The target is a bacterial DUF1311 domain-containing protein, possibly a single domain of it, with the sequence: MAIFSCLSLFGQSVSKHPIDVELDRCLQDSSGQSTAGMRECTYAAMDAWDDAMNKTYVELMMALSPASQDSLRQAQRAWLVFRDSQFALNDQVYMNDLNGTMYHVMASYANMDVVKRRAEELRNMMEIVKLK

The binder is a nanobody (VHH) whose starting sequence is: QVQLQESGGGLVQPGGSLRLSCAASGSIEDFTILGWYRQPPGKQREWVATILRVGSTIYADSVKGRFAISRDNAKNTVYLQMNDLKPEDTAVYYCNAFQSGVLSWGQGTQVTVSS

The predicted pose of the binder on its target:
Amino acid sequence: MAIFSCLSLFGQSVSKHPIDVELDRCLQDSSGQSTAGMRECTYAAMDAWDDAMNKTYVELMMALSPASQDSLRQAQRAWLVFRDSQFALNDQVYMNDLNGTMYHVMASYANMDVVKRRAEELRNMMEIVKLK
Amino acid sequence: QVQLQESGGGLVQPGGSLRLSCAASGSIEDFTILGWYRQPPGKQREWVATILRVGSTIYADSVKGRFAISRDNAKNTVYLQMNDLKPEDTAVYYCNAFQSGVLSWGQGTQVTVSS
């Protein structure tokens, strides 16, 4: 989002990703009327982002030079370690240090966002590679 | 982080109504979870109501049917309409906002339900 601004540069309308659309639909359904249902919707979205991330990783491997493939492999292995550690931190804070099932919903969103951000990072890189 | 400020608390008789407001320093349109919590005297903070970005609402059993959470994205404000108030609703009421692993709290507004 420095994507823009000359103060008002960033008013663009951006289409929602299909995964975000499905998450919103799940949450608007009867599932979104309980904390258990909210968590189920969020975990389904996280699984979908994980699938999207892995698909983009394969696309990148097919498009990159051998040296760049090695760098991507190393970065992704490090990210998986980060992911697991961040999941552990999010779970500890929201499920053990805070009291209440709404905090458990917050944990699931936080964990989904970790995966979503990585999927977006790899997609952005794939778009750059396509432009060369 | 967003800054949140509650208002609308006060002293009210049983059976009465209050509307709490929670003003945010920035756009609330992006927040995944917005909510109200309360801390009764001598007790731990407890969840009251939540509204999702998509408009879905959920309430604690103790307030269901009496309280209504809503949002006005244009005013960056979350509301809690409290009807049929009871002495056990006496508490400091806090709003909160959650996005991207960051949870922000307001400073609270006192609601006292007493004859």

Residues are numbered sequentially along each chain, without an antibody numbering scheme. All structures and binding outcomes described here are computed, and none is measured.

The site is mostly helical. In the starting model, the binder's CDR2 meets target D24, L27, Q28, S34 and M38, while CDR1 lies against target M106 and Y109. CDR3 reaches target Y94, Y103 and M106, and framework side chains rest on target M102 and Y103. Each candidate carries one or more binder mutations and is compared with the running best, initially the starting design.

In the T50->N/I58->R/S100->R variant, the bond with the target is predicted to be far weaker than in the running best. Before mutation, T50 and I58 of CDR2 pack against target M102, S34 and M38, while S100 of CDR3 grazes target D113 and R117. Placing an amide and a charge beside the methionines may be costly, but the variant has no reliable pose and the mutations cannot be separated.

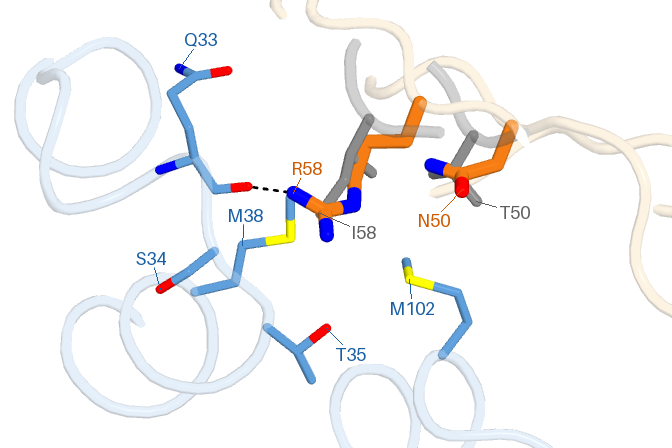
I58->R and T50->N near target S34, M38 and M102, with old side chains in gray, new ones in orange and target residues in blue. Only one of the repeated predictions is pictured each time, with dashes for its possible hydrogen bonds; the text follows the consensus of the predictions, so the two can differ.

The T32->S/I33->N variant is compared with the running best, and its predicted binding is judged worse. Both original CDR1 residues lean on target Y109, and I33 also meets target M106. The replacements offer less nonpolar surface to this aromatic and methionine patch, a plausible cause, although the model cannot place the variant with confidence.

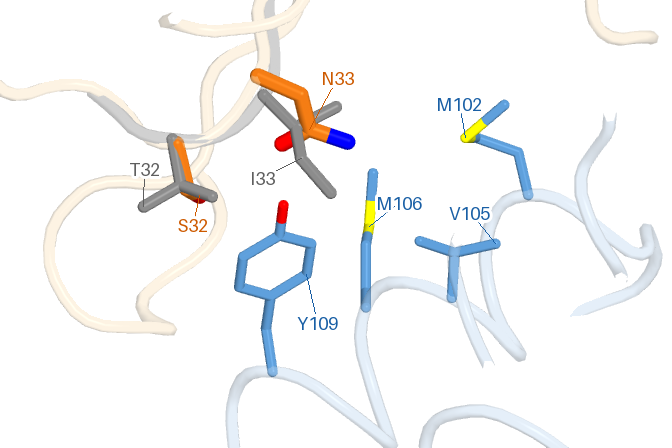
I33->N and T32->S, laid onto the earlier pose, with target M102, V105, M106 and Y109.

With R53->Y in place, predicted binding falls steeply. R53 of CDR2 forms a salt bridge with target D24, despite lying near the like charge of target K16. Tyrosine would remove both the repulsion and the ion pair. No dependable pose results, but this isolated mutation suggests that the salt bridge is worth much more than the repulsion costs.

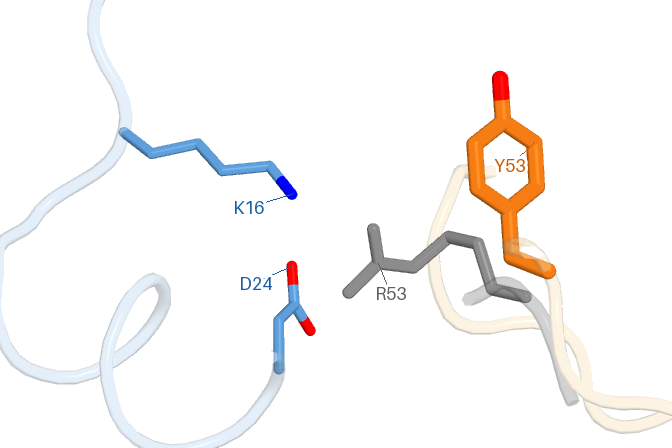
R53->Y, laid onto the earlier pose, with target K16 and D24.

In the L34->I variant, the computed bond is about as strong as in the running best. Neither side chain at this CDR1 position makes steady contact with the target, so exchanging one isomer for the other has little to act on. The starting design remains the running best.

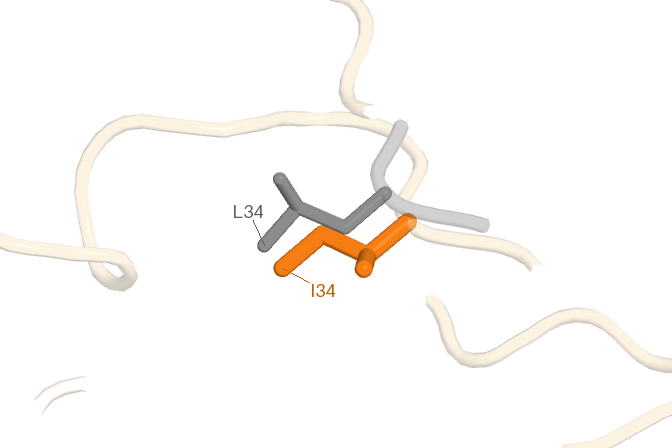
L34->I, with no target residue close enough to be drawn.

Set against the running best, the F31->I/T32->F variant is predicted to bind better, and both mutations are carried forward. Position 31 has no steady target contact before or after. T32 packs against target Y109, whereas F32 also reaches target L27, and the neighboring binder residue I33 trades target Y109 for M102. A broad ring spanning leucine and tyrosine is the likelier source of the gain, though neither mutation is tested alone.

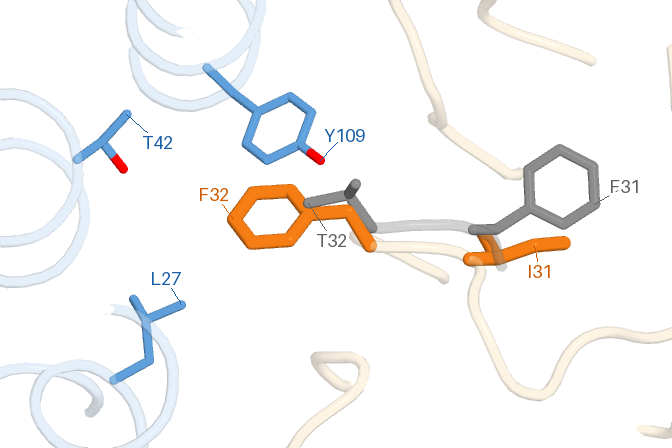
T32->F and F31->I with target L27, T42 and Y109.

With G101->P in place, predicted binding rises, and this candidate becomes the running best. The backbone of G101 in CDR3 hydrogen-bonds to target Y94, which the proline only brushes. However, the adjacent binder residue S100 now packs against target Y109 and A110. Proline restricts the backbone far more than glycine does, so it may hold the loop in a shape that fits this helix.

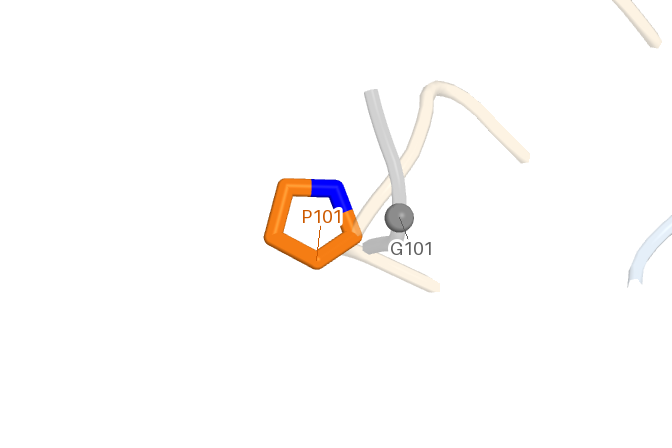
G101->P, with no target residue near enough to be shown.

In the I28->V variant, the modelled bond is about as strong as in the running best, and the mutation is not kept. I28 of CDR1 has no steady contact, while valine lightly touches target S8, L9 and G11. The pose shifts, bringing binder I31, L34 and R71 against target F10 and taking binder S100 off target A110. New contacts evidently need not bring a predicted gain.

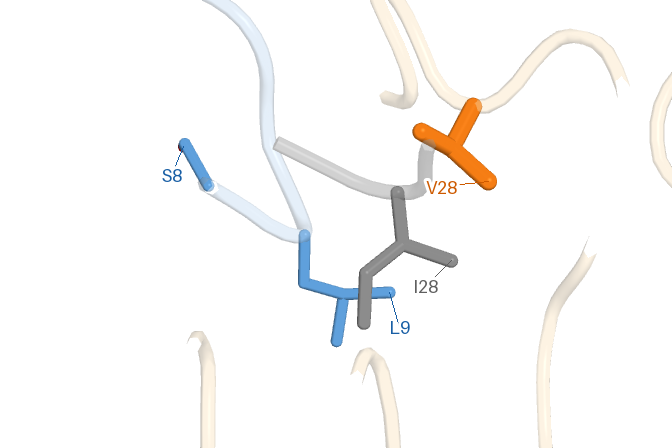
I28->V with target S8 and L9.

The I33->D/T57->V/S100->L variant is assessed against the running best, and its predicted binding is worse. I33 packs against target M102 and M106, but aspartate leaves both for target Y109. Position 57 loses a faint contact with target Q33, and L100 keeps target Y109 and D113 while losing A110. Binder F32 gains target L23. A carboxylate is a poor partner for methionines and may explain the decline, although the other mutations could contribute.

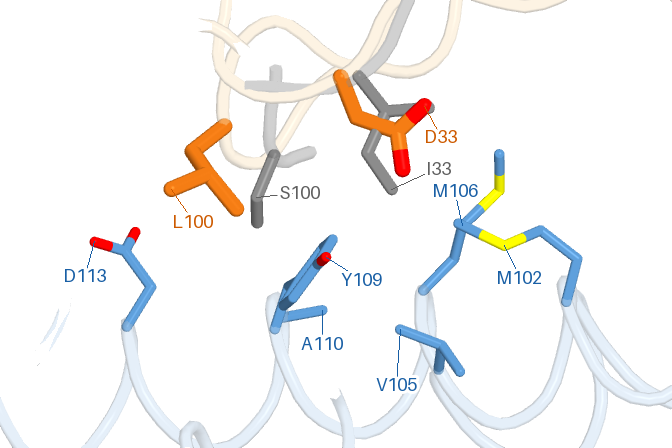
S100->L and I33->D with target M102, M106, Y109, A110 and D113.

With D30->G/T50->I/F98->M in place, predicted binding drops sharply. D30 has no steady target contact, T50 rests on target M102, and F98 of CDR3 lies against target Y94, M106 and Y109. The candidate may suffer from a looser CDR1, extra bulk at position 50 or the missing ring. Without a trustworthy pose, these possibilities remain unresolved.

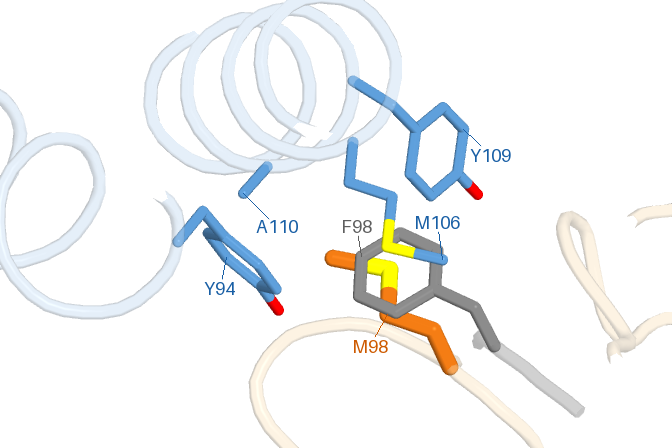
F98->M with target Y94, M106, Y109 and A110.

In the F98->S variant, the bond is predicted to be far weaker than in the running best. Serine retains target M106 but reaches neither Y94 nor Y109. Binder I33 also loses target M102, and a new contact between binder L103 and target Y94 does not compensate. A small hydroxyl side chain probably leaves unfilled the space that phenylalanine occupies between the tyrosines.

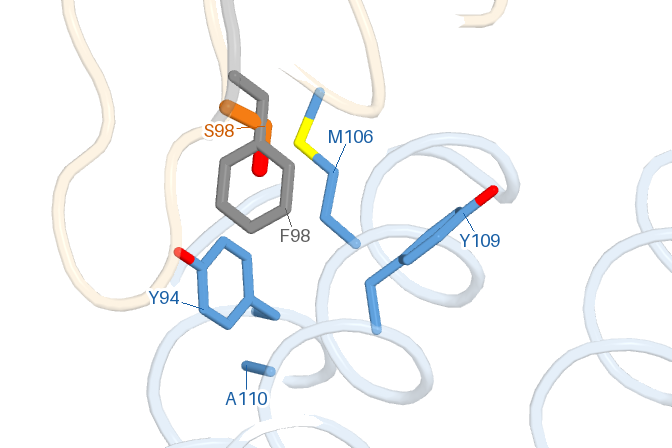
F98->S with target Y94, M106, Y109 and A110.

The D30->N variant is weighed against the running best, and its predicted binding is roughly equivalent. Neither aspartate nor asparagine steadily touches the target, so the charge at this CDR1 position appears to matter little. D30 is retained.

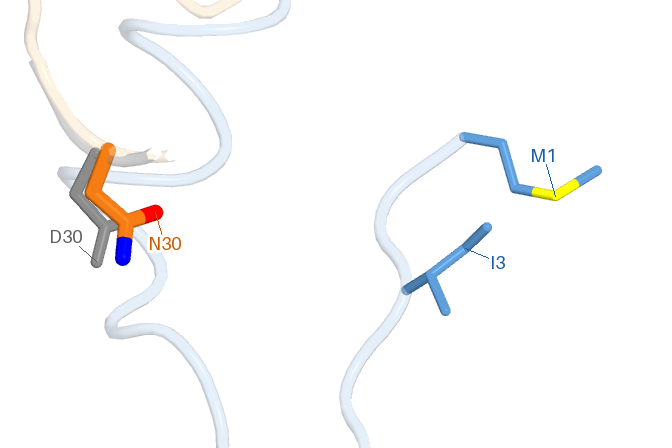
D30->N with target M1 and I3.

With F98->M alone in place, predicted binding falls. Methionine preserves the packing on target Y94 and M106 but exchanges Y109 for A110. Elsewhere, binder I33 loses target M102 and binder S100 loses target A110. The decline is smaller than with serine, suggesting that hydrophobic bulk does part of the work and that a flat aromatic ring fits better still. F98 stays.

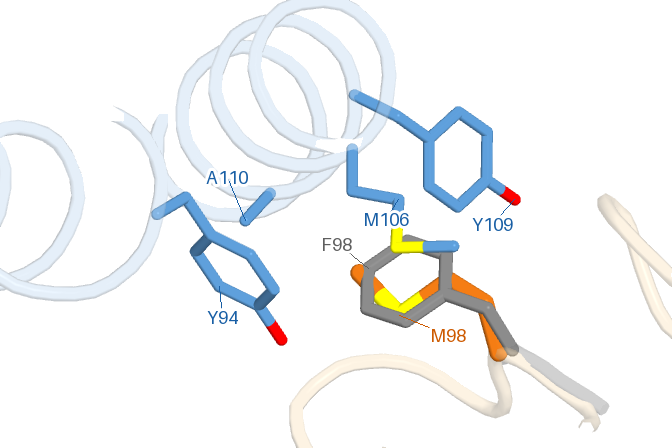
F98->M on its own, with target Y94, M106, Y109 and A110.

In the I33->M variant, the predicted bond is stronger than in the running best, and the mutation is adopted. Methionine keeps isoleucine's contacts with target M102 and M106 and adds V105. Its longer, unbranched chain can presumably follow this nonpolar surface more closely. That reading also fits the poorer predictions for the candidates carrying asparagine or aspartate here.

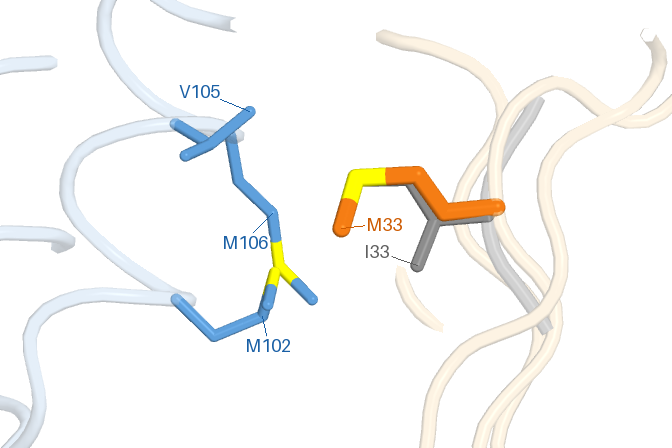
I33->M with target M102, V105 and M106.

Compared with the running best, the F32->D/L52->Y/F98->E variant is predicted to bind far worse. F32 and F98 both pack against target Y109, while L52 of CDR2 sits on target L27 and M38. Carboxylates now replace the rings on a largely nonpolar surface, and tyrosine may crowd the leucine's place. The pose is too uncertain to show which change matters most.

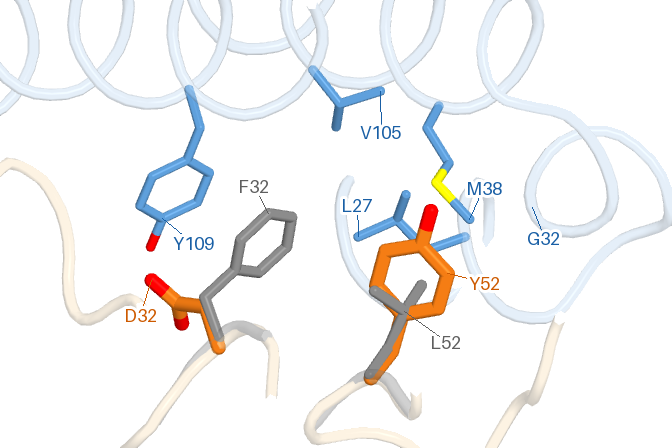
L52->Y and F32->D, laid onto the earlier pose, with target L27, M38, V105 and Y109.

With M33->A/S56->I/S100->T in place, computed binding falls a long way. Alanine loses methionine's packing on target M102, V105 and M106. I56 meets target Q28 and S31 but cannot make serine's hydrogen bond to the backbone of target L27, and binder L52 also loses L27. T100 keeps the contacts of S100 with target Y109, A110 and D113, so the changes at 33 and 56 are the more probable causes.

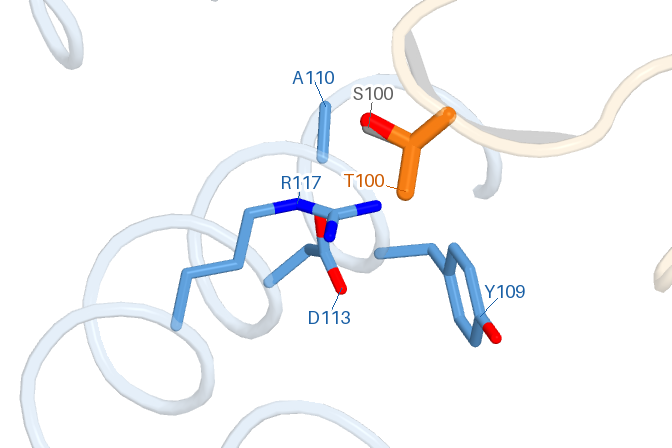
S100->T with target Y109, A110, D113 and R117.

In the F32->R variant, the modelled bond is weaker than in the running best. Arginine stays on target Y109 and forms a salt bridge with target D113, but it gives up target L27 and approaches the like charge of target K116. Binder M33 gains target Y109, and binder S100 and P101 gain hydrogen bonds to target D113 and Y94, respectively. These additions apparently cannot offset the lost packing and the nearby positive charge.

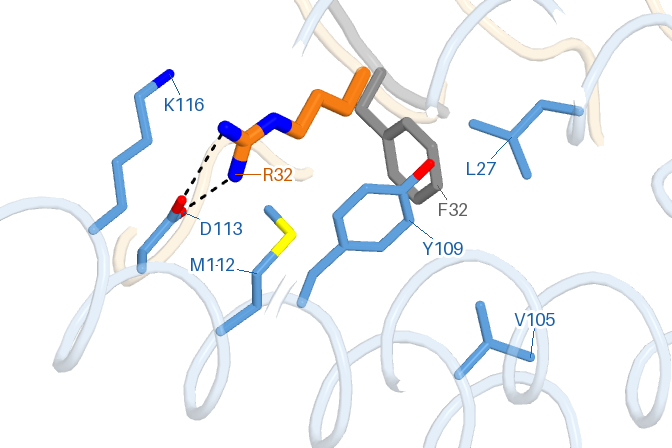
F32->R with target L27, Y109, D113 and K116.

The F32->L/S100->R variant is measured against the running best in the model, and its predicted binding is far worse. Leucine holds target Y109 without reaching L27. R100 gives up serine's packing on target Y109 and A110 and forms a salt bridge with D113, close to target K116. The pose shifts, and binder M33 picks up target Y109. Neither mutation is isolated, but pairing with D113 again brings no net benefit.

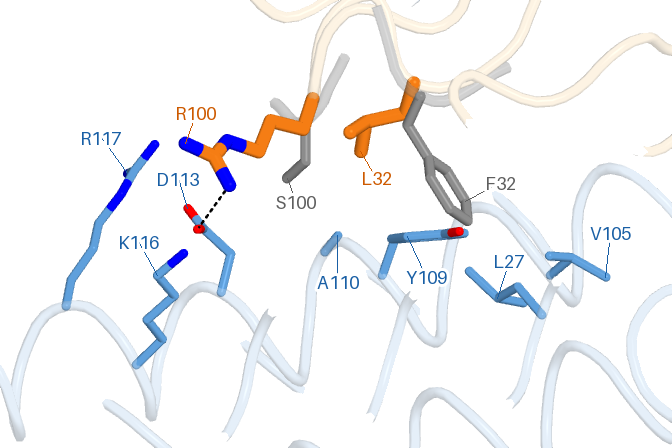
S100->R and F32->L with target L27, Y109, A110, D113 and K116.

With I28->V/S56->T/I58->L in place, predicted binding rises, and all three mutations are kept. T56 preserves serine's hydrogen bond to the backbone of target L27, while L58 adds target Q33 to isoleucine's contacts with S34 and M38. V28 grazes target F10 and Q12, where isoleucine has no steady contact. Binder A24 gains target F10, binder I31 and L34 gain target L9, and binder S100 loses target A110. Since I28->V alone is about neutral in an earlier background, the CDR2 changes may be responsible, but their shares are unknown.

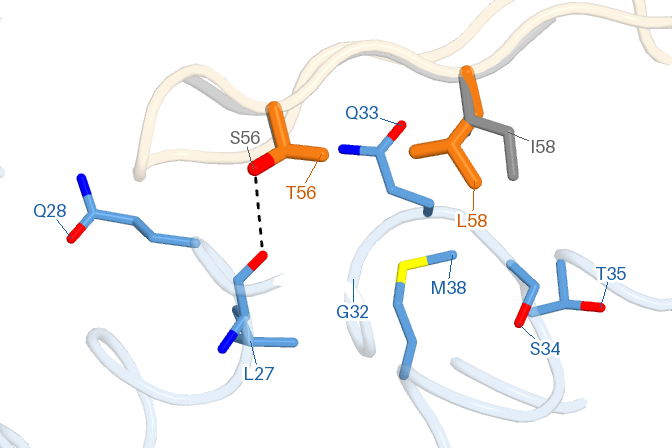
I58->L and S56->T with target L27, Q33, S34 and M38.

This candidate is the best overall and carries I28->V/F31->I/T32->F/I33->M/S56->T/I58->L/G101->P. It is predicted to bind far better than the starting design, with an interface modelled at moderate confidence. Its sequence is: QVQLQESGGGLVQPGGSLRLSCAASGSVEDIFMLGWYRQPPGKQREWVATILRVGTTLYADSVKGRFAISRDNAKNTVYLQMNDLKPEDTAVYYCNAFQSPVLSWGQGTQVTVSS

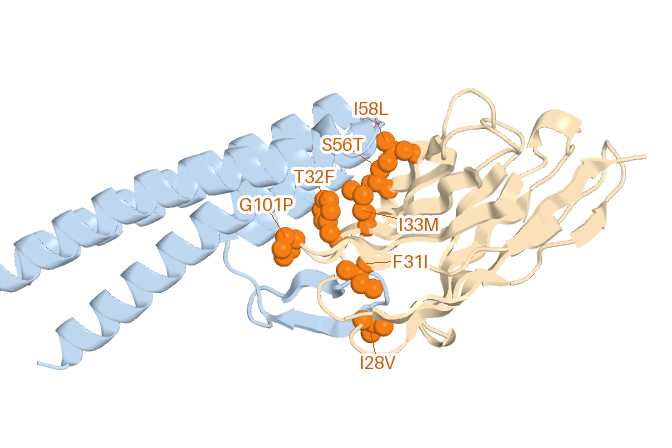
The whole final complex, with the target in pale blue, the binder in pale orange and side chains that differ from the start as orange spheres.

For this target, the predictions favor close hydrophobic packing on the helices. Phenylalanine suits binder position 32, spanning target L27 and Y109, and position 98, among target Y94, M106 and Y109. Position 33 favors a long, flexible nonpolar chain against target M102, V105 and M106. Proline is preferred to glycine at 101, and in the final model its backbone hydrogen-bonds to target Y94.

In CDR2, the predictions favor arginine at 53 opposite target D24. Less directly, they support a hydroxyl at 56 for the backbone of target L27 and aliphatic side chains at 52 and 58 against target M38. Binder Y37, W47, L103 and W105 cover target M102 and Y103 but are never varied, and the value of the added packing on target L9 and F10 is uncertain. The predictions argue against small or charged side chains at 32, 33 and 98, and against trading nonpolar contact for a salt bridge with target D113 while K116 lies close by.